Q: A tryptophan on a strand marks this site on a lipoprotein from Gammaproteobacteria, possibly one domain of it. The target sequence is: MIAKWTAALLMGALAWGSCTAQAEEARPPVADKVVAYQGQQGLKVWTLRIGEAAAGEALLQVEGLDHDWDRLIHKVKVEKSARDSRYSTELNGSKYVILIVRDGWGELYLPGEQQTRQVAYSESLSSAGEPQAFLTDYLEQK

The starting antibody Fv is: VH: QVQLLESGAVLARPGTSVKISCKASGFSLTDHNIHWVKQRPGQGLEWIGGNILDKGEMMYDPKFQGRVTITADTSTSTVFMELSSLRSEDTAVYYCARLLGSDLDYWGQGTLVTVSS VL: DIQMTQSPSSLSASVGDRVTITCKASQDIRNKLSWYQQKPEKAPKSLIYYAFALQDGVPSRFSGSGSGTDYTLTISSLQPEDFATYYCLQLDSDGATFGGGTKVEIK

The two are predicted to dock like this:
């Protein structure tokens, strides 16, 4: 019987304490496709845009590292310009740029490493990604 | 599965034209462009042309401009390369290949064109 | 128009050798360089794109490096199936240019 509960805007929306019963509304929308990059020695970077486009938000996960960030999913801000796209998070209260991509090629910046790691768009990794599963993994991580 | 299937070998006389086809499957020609590459017997690879950007224009190596025309029929997922005013140095294998970014990631099997008097 | 100078034009090597092939561009090509392997009477096969990234199914003994105008393909331990001709390609919005090729032969 219900039809159009999605018409209720989120403004003033959560007067009821049972918002957890509407997990669908707590999940931001996701892009149709994961955008993934490969580096050397098994390095992979997974990204997925989430939420409203104006928010400029994404999930980012690095995989294949001997580093504290291995497999950790970050919520990042995405800043696009004519030259590149920059993915940043907060580290110790300050903005930290994790990834800079231009023309499908990019540089990964890991805390504690002086050298960047090169990454390149991979169509096969991107096609293997599952947007809803990636979001679920993030939500269950906290 | 991405595949590029080229038309069969051609025997041609000098001064005539040849039109080679490249049928794409596993992807859409609206998402990826096809480029053409020439290889003479015992020689290296030479880029002929293709659409490199979303400009709607074909680009050709100057060595082939004026004699080569690349066209596409998206309804049949087929790209064509026509080479006119054939001469003996046009004897070669002609490959079609799919562009992804700056890479030719999938290649057809090649079409041998033989030009003899 | 970008020129690509590939060297050497040929080399002889034994199984297990480290092999290095270079391509030099006449101007900065911003890592828009790919490497191909071609065996006799076969179509070329993509090995490496964006100067360093391995194509799917390519063994890890192949690696690419370089930036700017100077790029290198390395085979860390040559295998019998690696005897072939190798080509680099620069491709961007202004056109494309193959290197002259490097034939890797068994010693």
């Amino acid at each position: 019987m219900i039809a159009k509960w999605t018409a209720a805007l989120l403004m003033g929306a959560l007067a009821w304490g049972s918002c957890t019963a509407q997990a669908e509304e707590a999940r931001p929308p996701v892009a149709d496709k994961v955008v993934a990059y490969q580096g050397q020695q098994g390095l992979k970077v997974w990204t997925l845009r989430i939420g409203e486009a104006a928010a400029g938000e994404a999930l980012l996960q690095v995989e294949g590292l001997d580093h504290d960030w291995d497999r950790l999913i970050h919520k990042v801000k995405v800043e696009k310009s004519a030259r590149d796209s920059r993915y940043s998070t907060e580290l110790n209260g300050s903005k930290y740029v994790i990834l800079i991509v231009r023309d499908g090629w990019g540089e990964l910046y890991l805390p504690g490493e002086q050298q960047t790691r090169q990454v390149a768009y991979s169509e096969s990794l991107s096609s293997a990604g599952e947007p809803q599963a990636f979001l679920t993994d993030y939500l269950e991580q906290k | 599965q991405v595949q590029l299937l080229e038309s069969g070998a051609v025997l041609a006389r000098p001064g005539t034209s040849v039109k080679i086809s490249c049928k794409a499957s596993g992807f859409s020609l609206t998402d990826h462009n096809i480029h053409w590459v020439k290889q003479r017997p015992g020689q290296g690879l030479e880029w002929i042309g293709g659409n490199i950007l979303d400009k709607g224009e074909m680009m050709y190596d100057p060595k082939f401009q004026g004699r080569v025309t690349i066209t596409a029929d998206t309804s049949t997922s087929t790209v064509f390369m026509e080479l006119s005013s054939l001469r003996s140095e046009d004897t070669a294998v002609y490959y079609c290949a799919r562009l992804l970014g700056s890479d030719l990631d999938y290649w057809g099997q090649g079409t041998l064109v033989t030009v003899s008097s | 128009d970008i020129q690509m100078t590939q060297s050497p034009s040929s080399l002889s090597a034994s199984v297990g050798d480290r092999v290095t092939i270079t391509c030099k561009a006449s101007q900065d090509i911003r890592n828009k360089l790919s490497w191909y392997q071609q065996k006799p009477e076969k179509a070329p096969k993509s090995l490496i794109y964006y100067a360093f990234a391995l194509q799917d199914g390519v063994p890890s003994r192949f690696s690419g490096s370089g930036s700017g105008t100077d790029y290198t393909l390395t085979i860390s331990s040559l295998q019998p199936e690696d005897f072939a001709t190798y080509y680099c390609l620069q491709l961007d919005s202004d056109g494309a240019t193959f290197g002259g090729g490097t034939k890797v032969e068994i010693k």

How do the two meet?

A: All structures and binding outcomes here are computed, not measured. Numbering is sequential along each chain; binder residues carry VH or VL, and unlabelled ones are the target's. VL CDR-L2 lies across strands bearing Trp105, Gln38 and Ala120. CDR-L1 reaches Asp103 in a loop, and VH CDR-H3 meets Glu123 in a helix.

Q: After VL Lys32Ser, does binding go down?

A: Yes, it is predicted to go down. This CDR-L1 lysine packs against Asp103 and forms a salt bridge with it. Serine is short and neutral, and the mutant has no reliable placement, perhaps because nothing makes up for that lost contact.

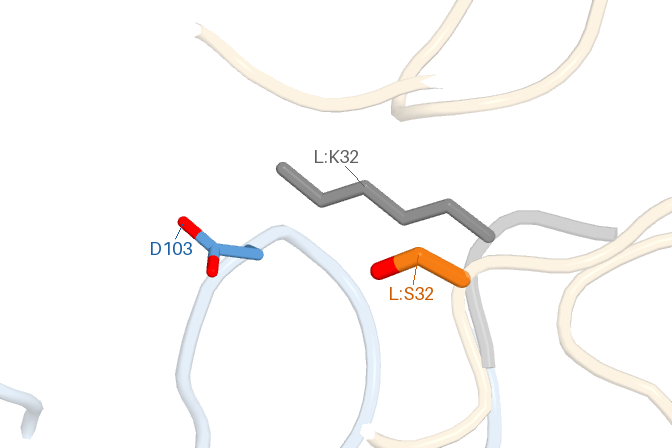
VL Lys32Ser beside Asp103, with the old side chain gray, the new one orange and target residues blue. Each close-up shows one of several predicted models, with close polar atoms joined by dashes; a bond that most other predictions lack is treated as absent in the text.

Q: Would VH Leu100His compromise the hold on the target?

A: Yes, the predicted hold is far weaker. The CDR-H3 leucine rests against Glu123, whereas with histidine the complex is uncertain. A flat, polar ring may fit poorly against the glutamate's carbon stem.

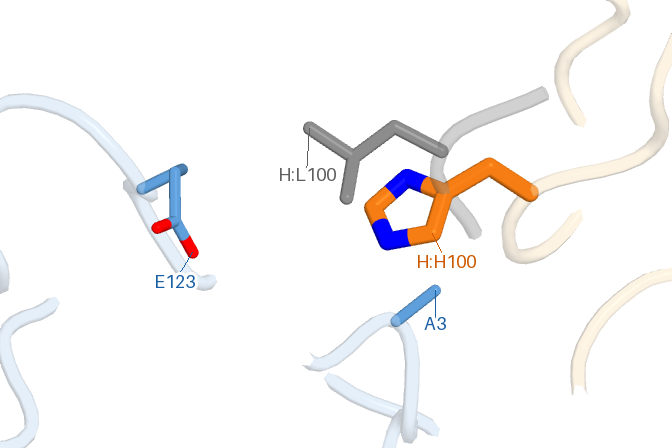
VH Leu100His with Ala3 and Glu123.

Q: Evaluate VH Ile34Val/Gly101Leu with VL Lys32Asn: better, worse or equivalent?

A: Better, by prediction, and it becomes the best design so far. VH Leu101 in CDR-H3 packs against Tyr121, where glycine makes no lasting contact. VH position 34 in CDR-H1 stays off the target, and VL Asn32 gives up the Asp103 salt bridge, so that bridge is dispensable here. The new hydrophobic contact is a plausible source of the gain, but no swap is isolated.

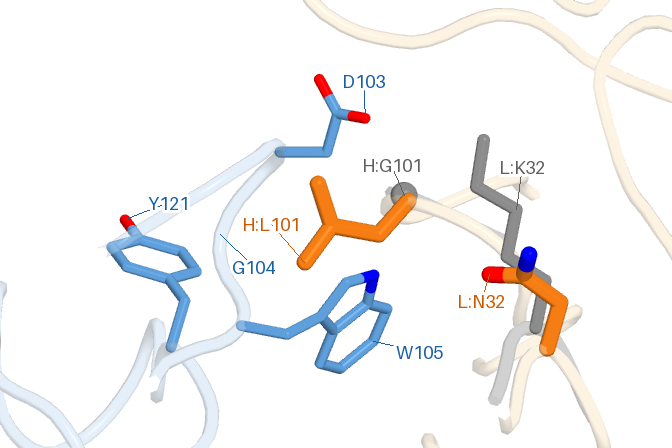
VH Gly101Leu and VL Lys32Asn with Asp103, Trp105 and Tyr121.

Q: Does binding drop after VL Arg30Asp/Asn31His/Leu91Phe?

A: Yes, the predicted drop is large. In the best design so far, VL Arg30 in CDR-L1 sits near the like-charged Arg102, VL Asn31 grazes Gln118, and VL Leu91 in CDR-L3 has no steady contact. The mutant finds no convincing position, and these sparse contacts do not explain why.

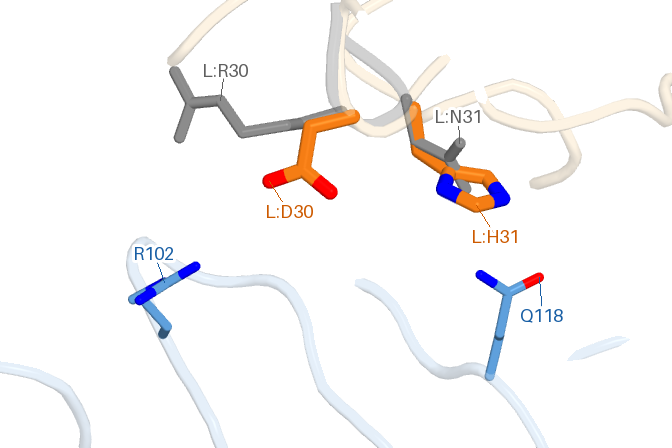
VL Arg30Asp/Asn31His laid onto the earlier design's pose, with Arg102 and Gln118.

Q: Is VL Tyr49Gly/Phe52Val/Asp56Asn likely to loosen the grip?

A: Yes, the modelled grip is far looser. Framework residue VL Tyr49 hydrogen-bonds to Gln38 and the Tyr121 backbone. In CDR-L2, VL Phe52 covers Gln118, Val119 and Ala120, and VL Asp56 hydrogen-bonds to Ser124. Removing two rings and a charge could undermine all of this, and no trustworthy complex emerges.

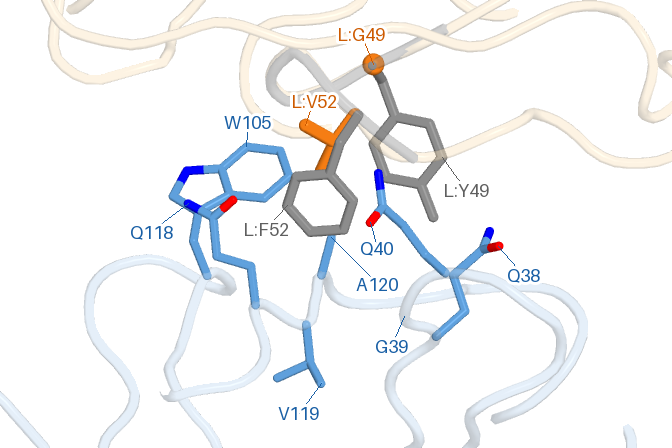
VL Tyr49Gly/Phe52Val laid onto the earlier design's pose, with Gln38, Trp105 and Gln118 to Ala120.

Q: How does VL Arg30Asp rate alone?

A: It is predicted to bind far worse, with no settled pose. Relieving repulsion with Arg102 sounds helpful, but the arginine forms a salt bridge with Asp103 in the starting design, so an aspartate may be repelled there. This swap could by itself account for the earlier mutant containing it.

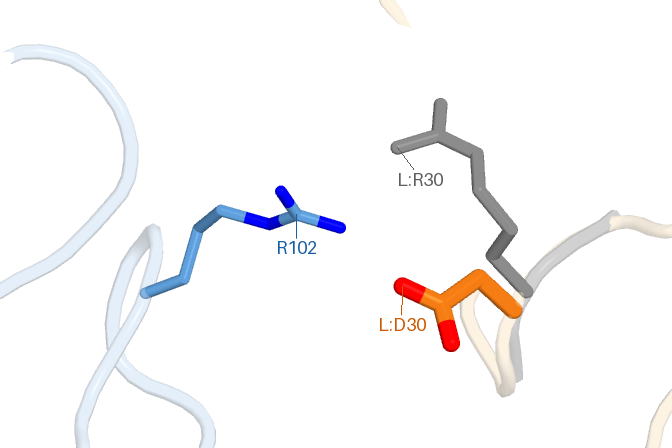
VL Arg30Asp laid onto the earlier design's pose, beside Arg102.

Q: After VL Ala53Leu, is binding lower?

A: Yes, far lower in the prediction. This CDR-L2 alanine sets its methyl group against Gln38. With leucine the docking becomes doubtful, suggesting little room for a bigger side chain.

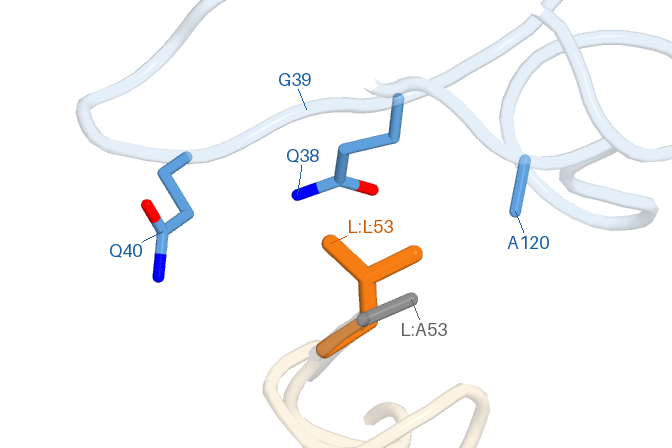
VL Ala53Leu with Gln38, Gly39, Gln40 and Ala120.

Q: Would VH Leu101Phe with VL Tyr49Phe/Leu54Val weaken the hold?

A: Yes, it is expected to weaken greatly, and the placement is unreliable. VL Phe49 lacks the hydroxyl that presumably bonds to Gln38 and Tyr121. VH Phe101 adds bulk where leucine meets Tyr121, and a branched valine might disturb the backbone hydrogen bond from VL Leu54 in CDR-L2 to Gln38. Any of these could be responsible.

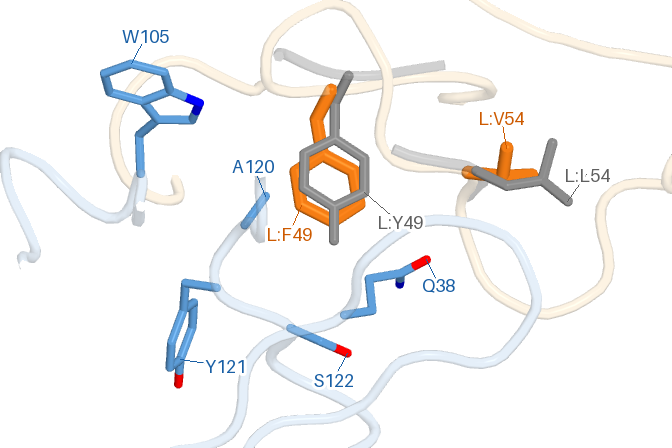
VL Tyr49Phe/Leu54Val with Gln38, Ala120 and Tyr121.

Q: Evaluate VL Tyr49Gln/Phe52Leu/Leu54Phe.

A: A far worse predicted binder, with no clear binding mode. Glutamine can hydrogen-bond but may not reach both Gln38 and Tyr121 as tyrosine does. Leucine offers Gln118 to Ala120 less flat surface, while VL Phe54 adds bulk beside the backbone bond to Gln38. Their effects cannot be separated.

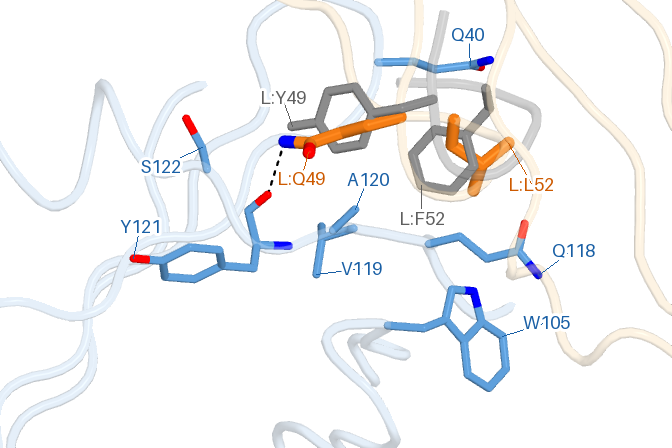
VL Tyr49Gln/Phe52Leu with Trp105 and Gln118 to Tyr121.

Q: Does binding fall with VH Leu100Met and VL Tyr50Asp/Leu54Met?

A: Yes, computed binding falls steeply, and the complex is poorly defined. VL Tyr50 in CDR-L2 packs against Trp105 and Ala120, a nonpolar patch that probably suits a charge badly. The methionines also replace leucines contacting Glu123 and Gln38, so the aspartate is only a suspect.

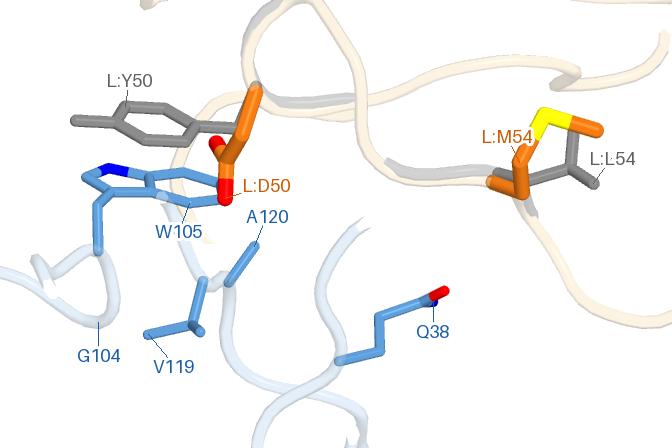
VL Tyr50Asp/Leu54Met laid onto the earlier design's pose, with Gln38, Trp105 and Ala120.

Q: Would VH Arg98His with VL Tyr49Met/Phe52Glu compromise the hold?

A: Yes, severely, according to the prediction. VH Arg98 in CDR-H3 forms a salt bridge with Glu123, which a shorter, mostly neutral histidine is unlikely to keep. Methionine cannot replace the tyrosine's hydrogen bonds, and glutamate brings charge where a ring covers Val119 and Ala120. No dependable pose remains to tell these apart.

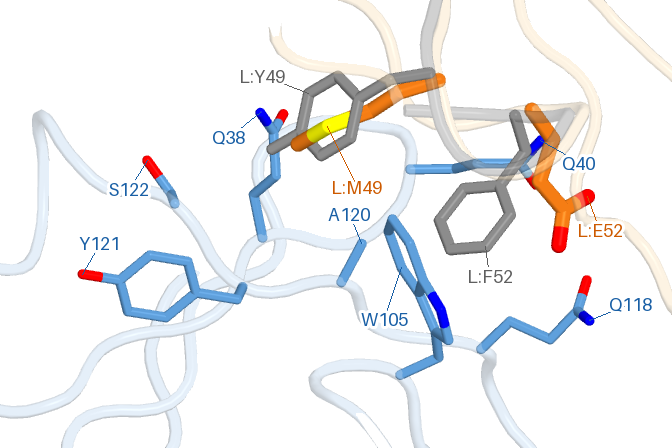
VL Tyr49Met/Phe52Glu laid onto the earlier design's pose, with Gln38, Gln118, Ala120 and Tyr121.

Q: Is VL Ala53Tyr better, worse or equivalent?

A: Far worse, as modelled, and its position on the target is unresolved. Like leucine, tyrosine is much larger than the alanine touching Gln38. Two separate swaps now point to a tight space.

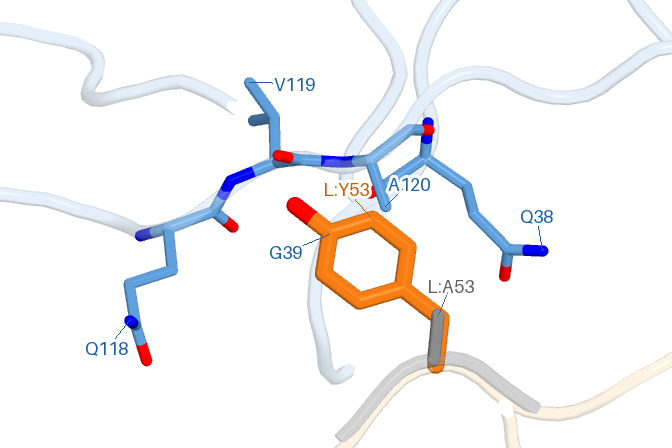
VL Ala53Tyr laid onto the earlier design's pose, with Gln38, Gly39 and Ala120.

Q: After VL Tyr50Met, does binding go down?

A: No, predicted binding goes up, making this the best design so far. Methionine keeps the tyrosine's packing against Trp105 and Ala120, and nearby VL Phe52 gains contact with Gly39 and Gln40. A slimmer, flexible hydrophobic side chain may let the loop settle closer to the strands.

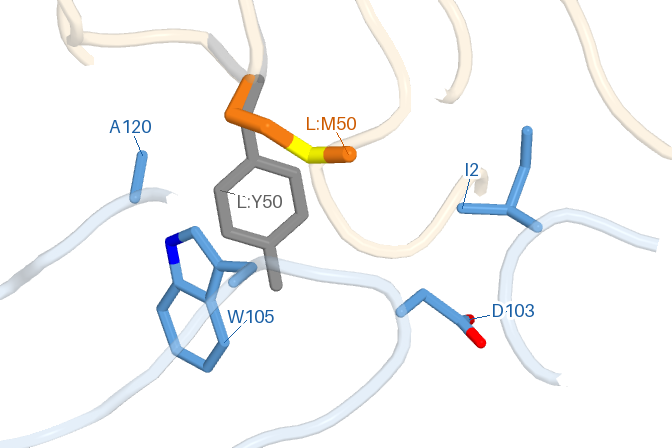
VL Tyr50Met with Trp105 and Ala120, the old binder laid onto the new pose.

Q: Would VL Tyr49Ser/Ala53Arg/Leu54Ile loosen the hold?

A: Yes, a large loss is predicted, along with uncertain docking. VL Tyr49 now packs against Ala120 and Tyr121 besides making its hydrogen bonds, a role serine seems too short for. Arginine may crowd Gln38, and isoleucine may shift the backbone that bonds to it. None is tested alone.

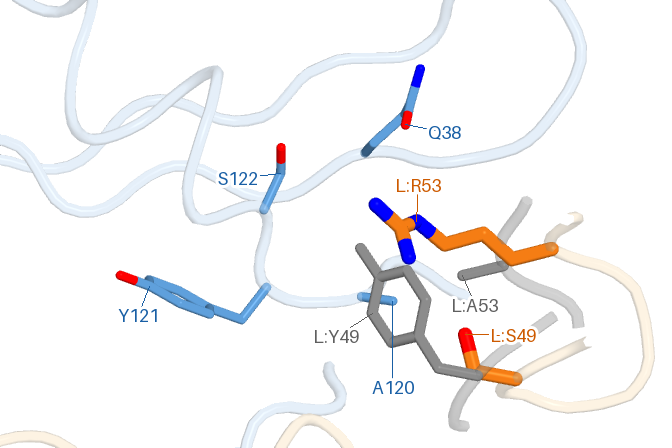
VL Tyr49Ser/Ala53Arg with Gln38, Ala120 and Tyr121.

Q: Evaluate VH Arg98Thr/Leu100Phe with VL Arg30Tyr.

A: Its computed binding is far worse, with no credible arrangement. Threonine cannot form the Glu123 salt bridge, and phenylalanine replaces the leucine resting on that same glutamate. VL Arg30, which now packs against Arg102 and makes a backbone hydrogen bond with it, also goes. Either side of the site could drive the loss.

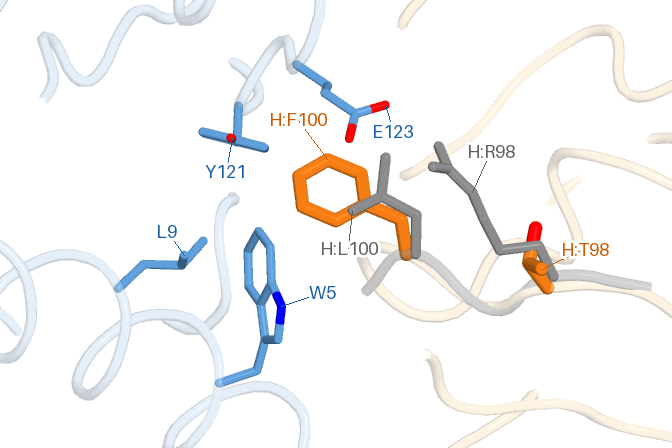
VH Arg98Thr/Leu100Phe laid onto the earlier design's pose, with Tyr121 and Glu123.

Q: Does VL Asn31His reduce binding?

A: No, it raises predicted binding, and the swap is kept. Both asparagine and histidine pack against Trp105 at this point, but a ring may match the indole surface better. Its earlier poor showing comes alongside VL Arg30Asp, which is harmful alone.

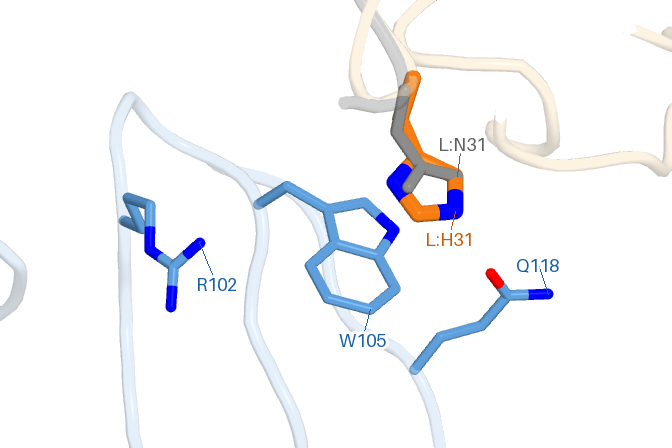
VL Asn31His with Arg102, Trp105 and Gln118.

Q: Which design is best overall?

A: The one carrying VH Ile34Val/Gly101Leu and VL Asn31His/Lys32Asn/Tyr50Met. It is predicted to bind far better than the start, with a confidently modelled interface. Its sequence is: VH: QVQLLESGAVLARPGTSVKISCKASGFSLTDHNVHWVKQRPGQGLEWIGGNILDKGEMMYDPKFQGRVTITADTSTSTVFMELSSLRSEDTAVYYCARLLLSDLDYWGQGTLVTVSS VL: DIQMTQSPSSLSASVGDRVTITCKASQDIRHNLSWYQQKPEKAPKSLIYMAFALQDGVPSRFSGSGSGTDYTLTISSLQPEDFATYYCLQLDSDGATFGGGTKVEIK

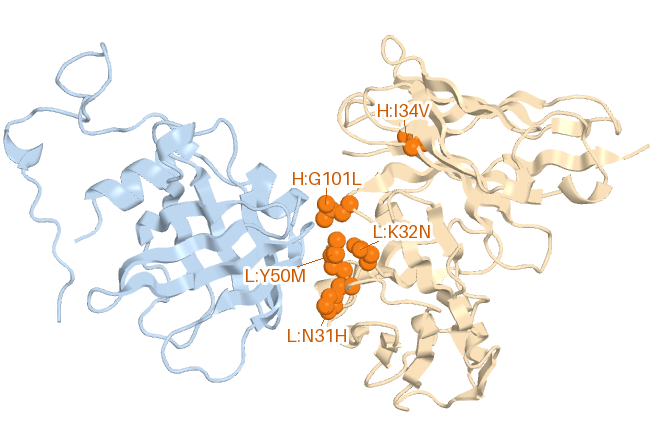
The whole final complex, with the target pale blue, the binder pale orange and side chains that differ from the start as orange spheres.

Q: What does this target want from a binder?

A: The predictions favor uncharged packing around Trp105: histidine at VL 31, methionine at VL 50 and phenylalanine at VL 52, spreading across the neighboring strands. Gln38 is served by a small VL Ala53, the VL Leu54 backbone and VL Tyr49, which also bonds to Tyr121. Leucines at VH 100 and 101 rest on Glu123 and Tyr121.

Polar contacts flank this core: VL Arg30 pairs with Asp103, VH Arg98 and VH His32 engage Glu123, and VL Asp56 bonds to Ser124.

The predictions most directly disfavor bulk at VL 53, aspartate at VL 30, histidine at VH 100 and, in the starting design, serine at VL 32. Replacing VL Tyr49, VL Phe52, VL Leu54 or VH Arg98 also looks risky, though that evidence comes only from combined swaps.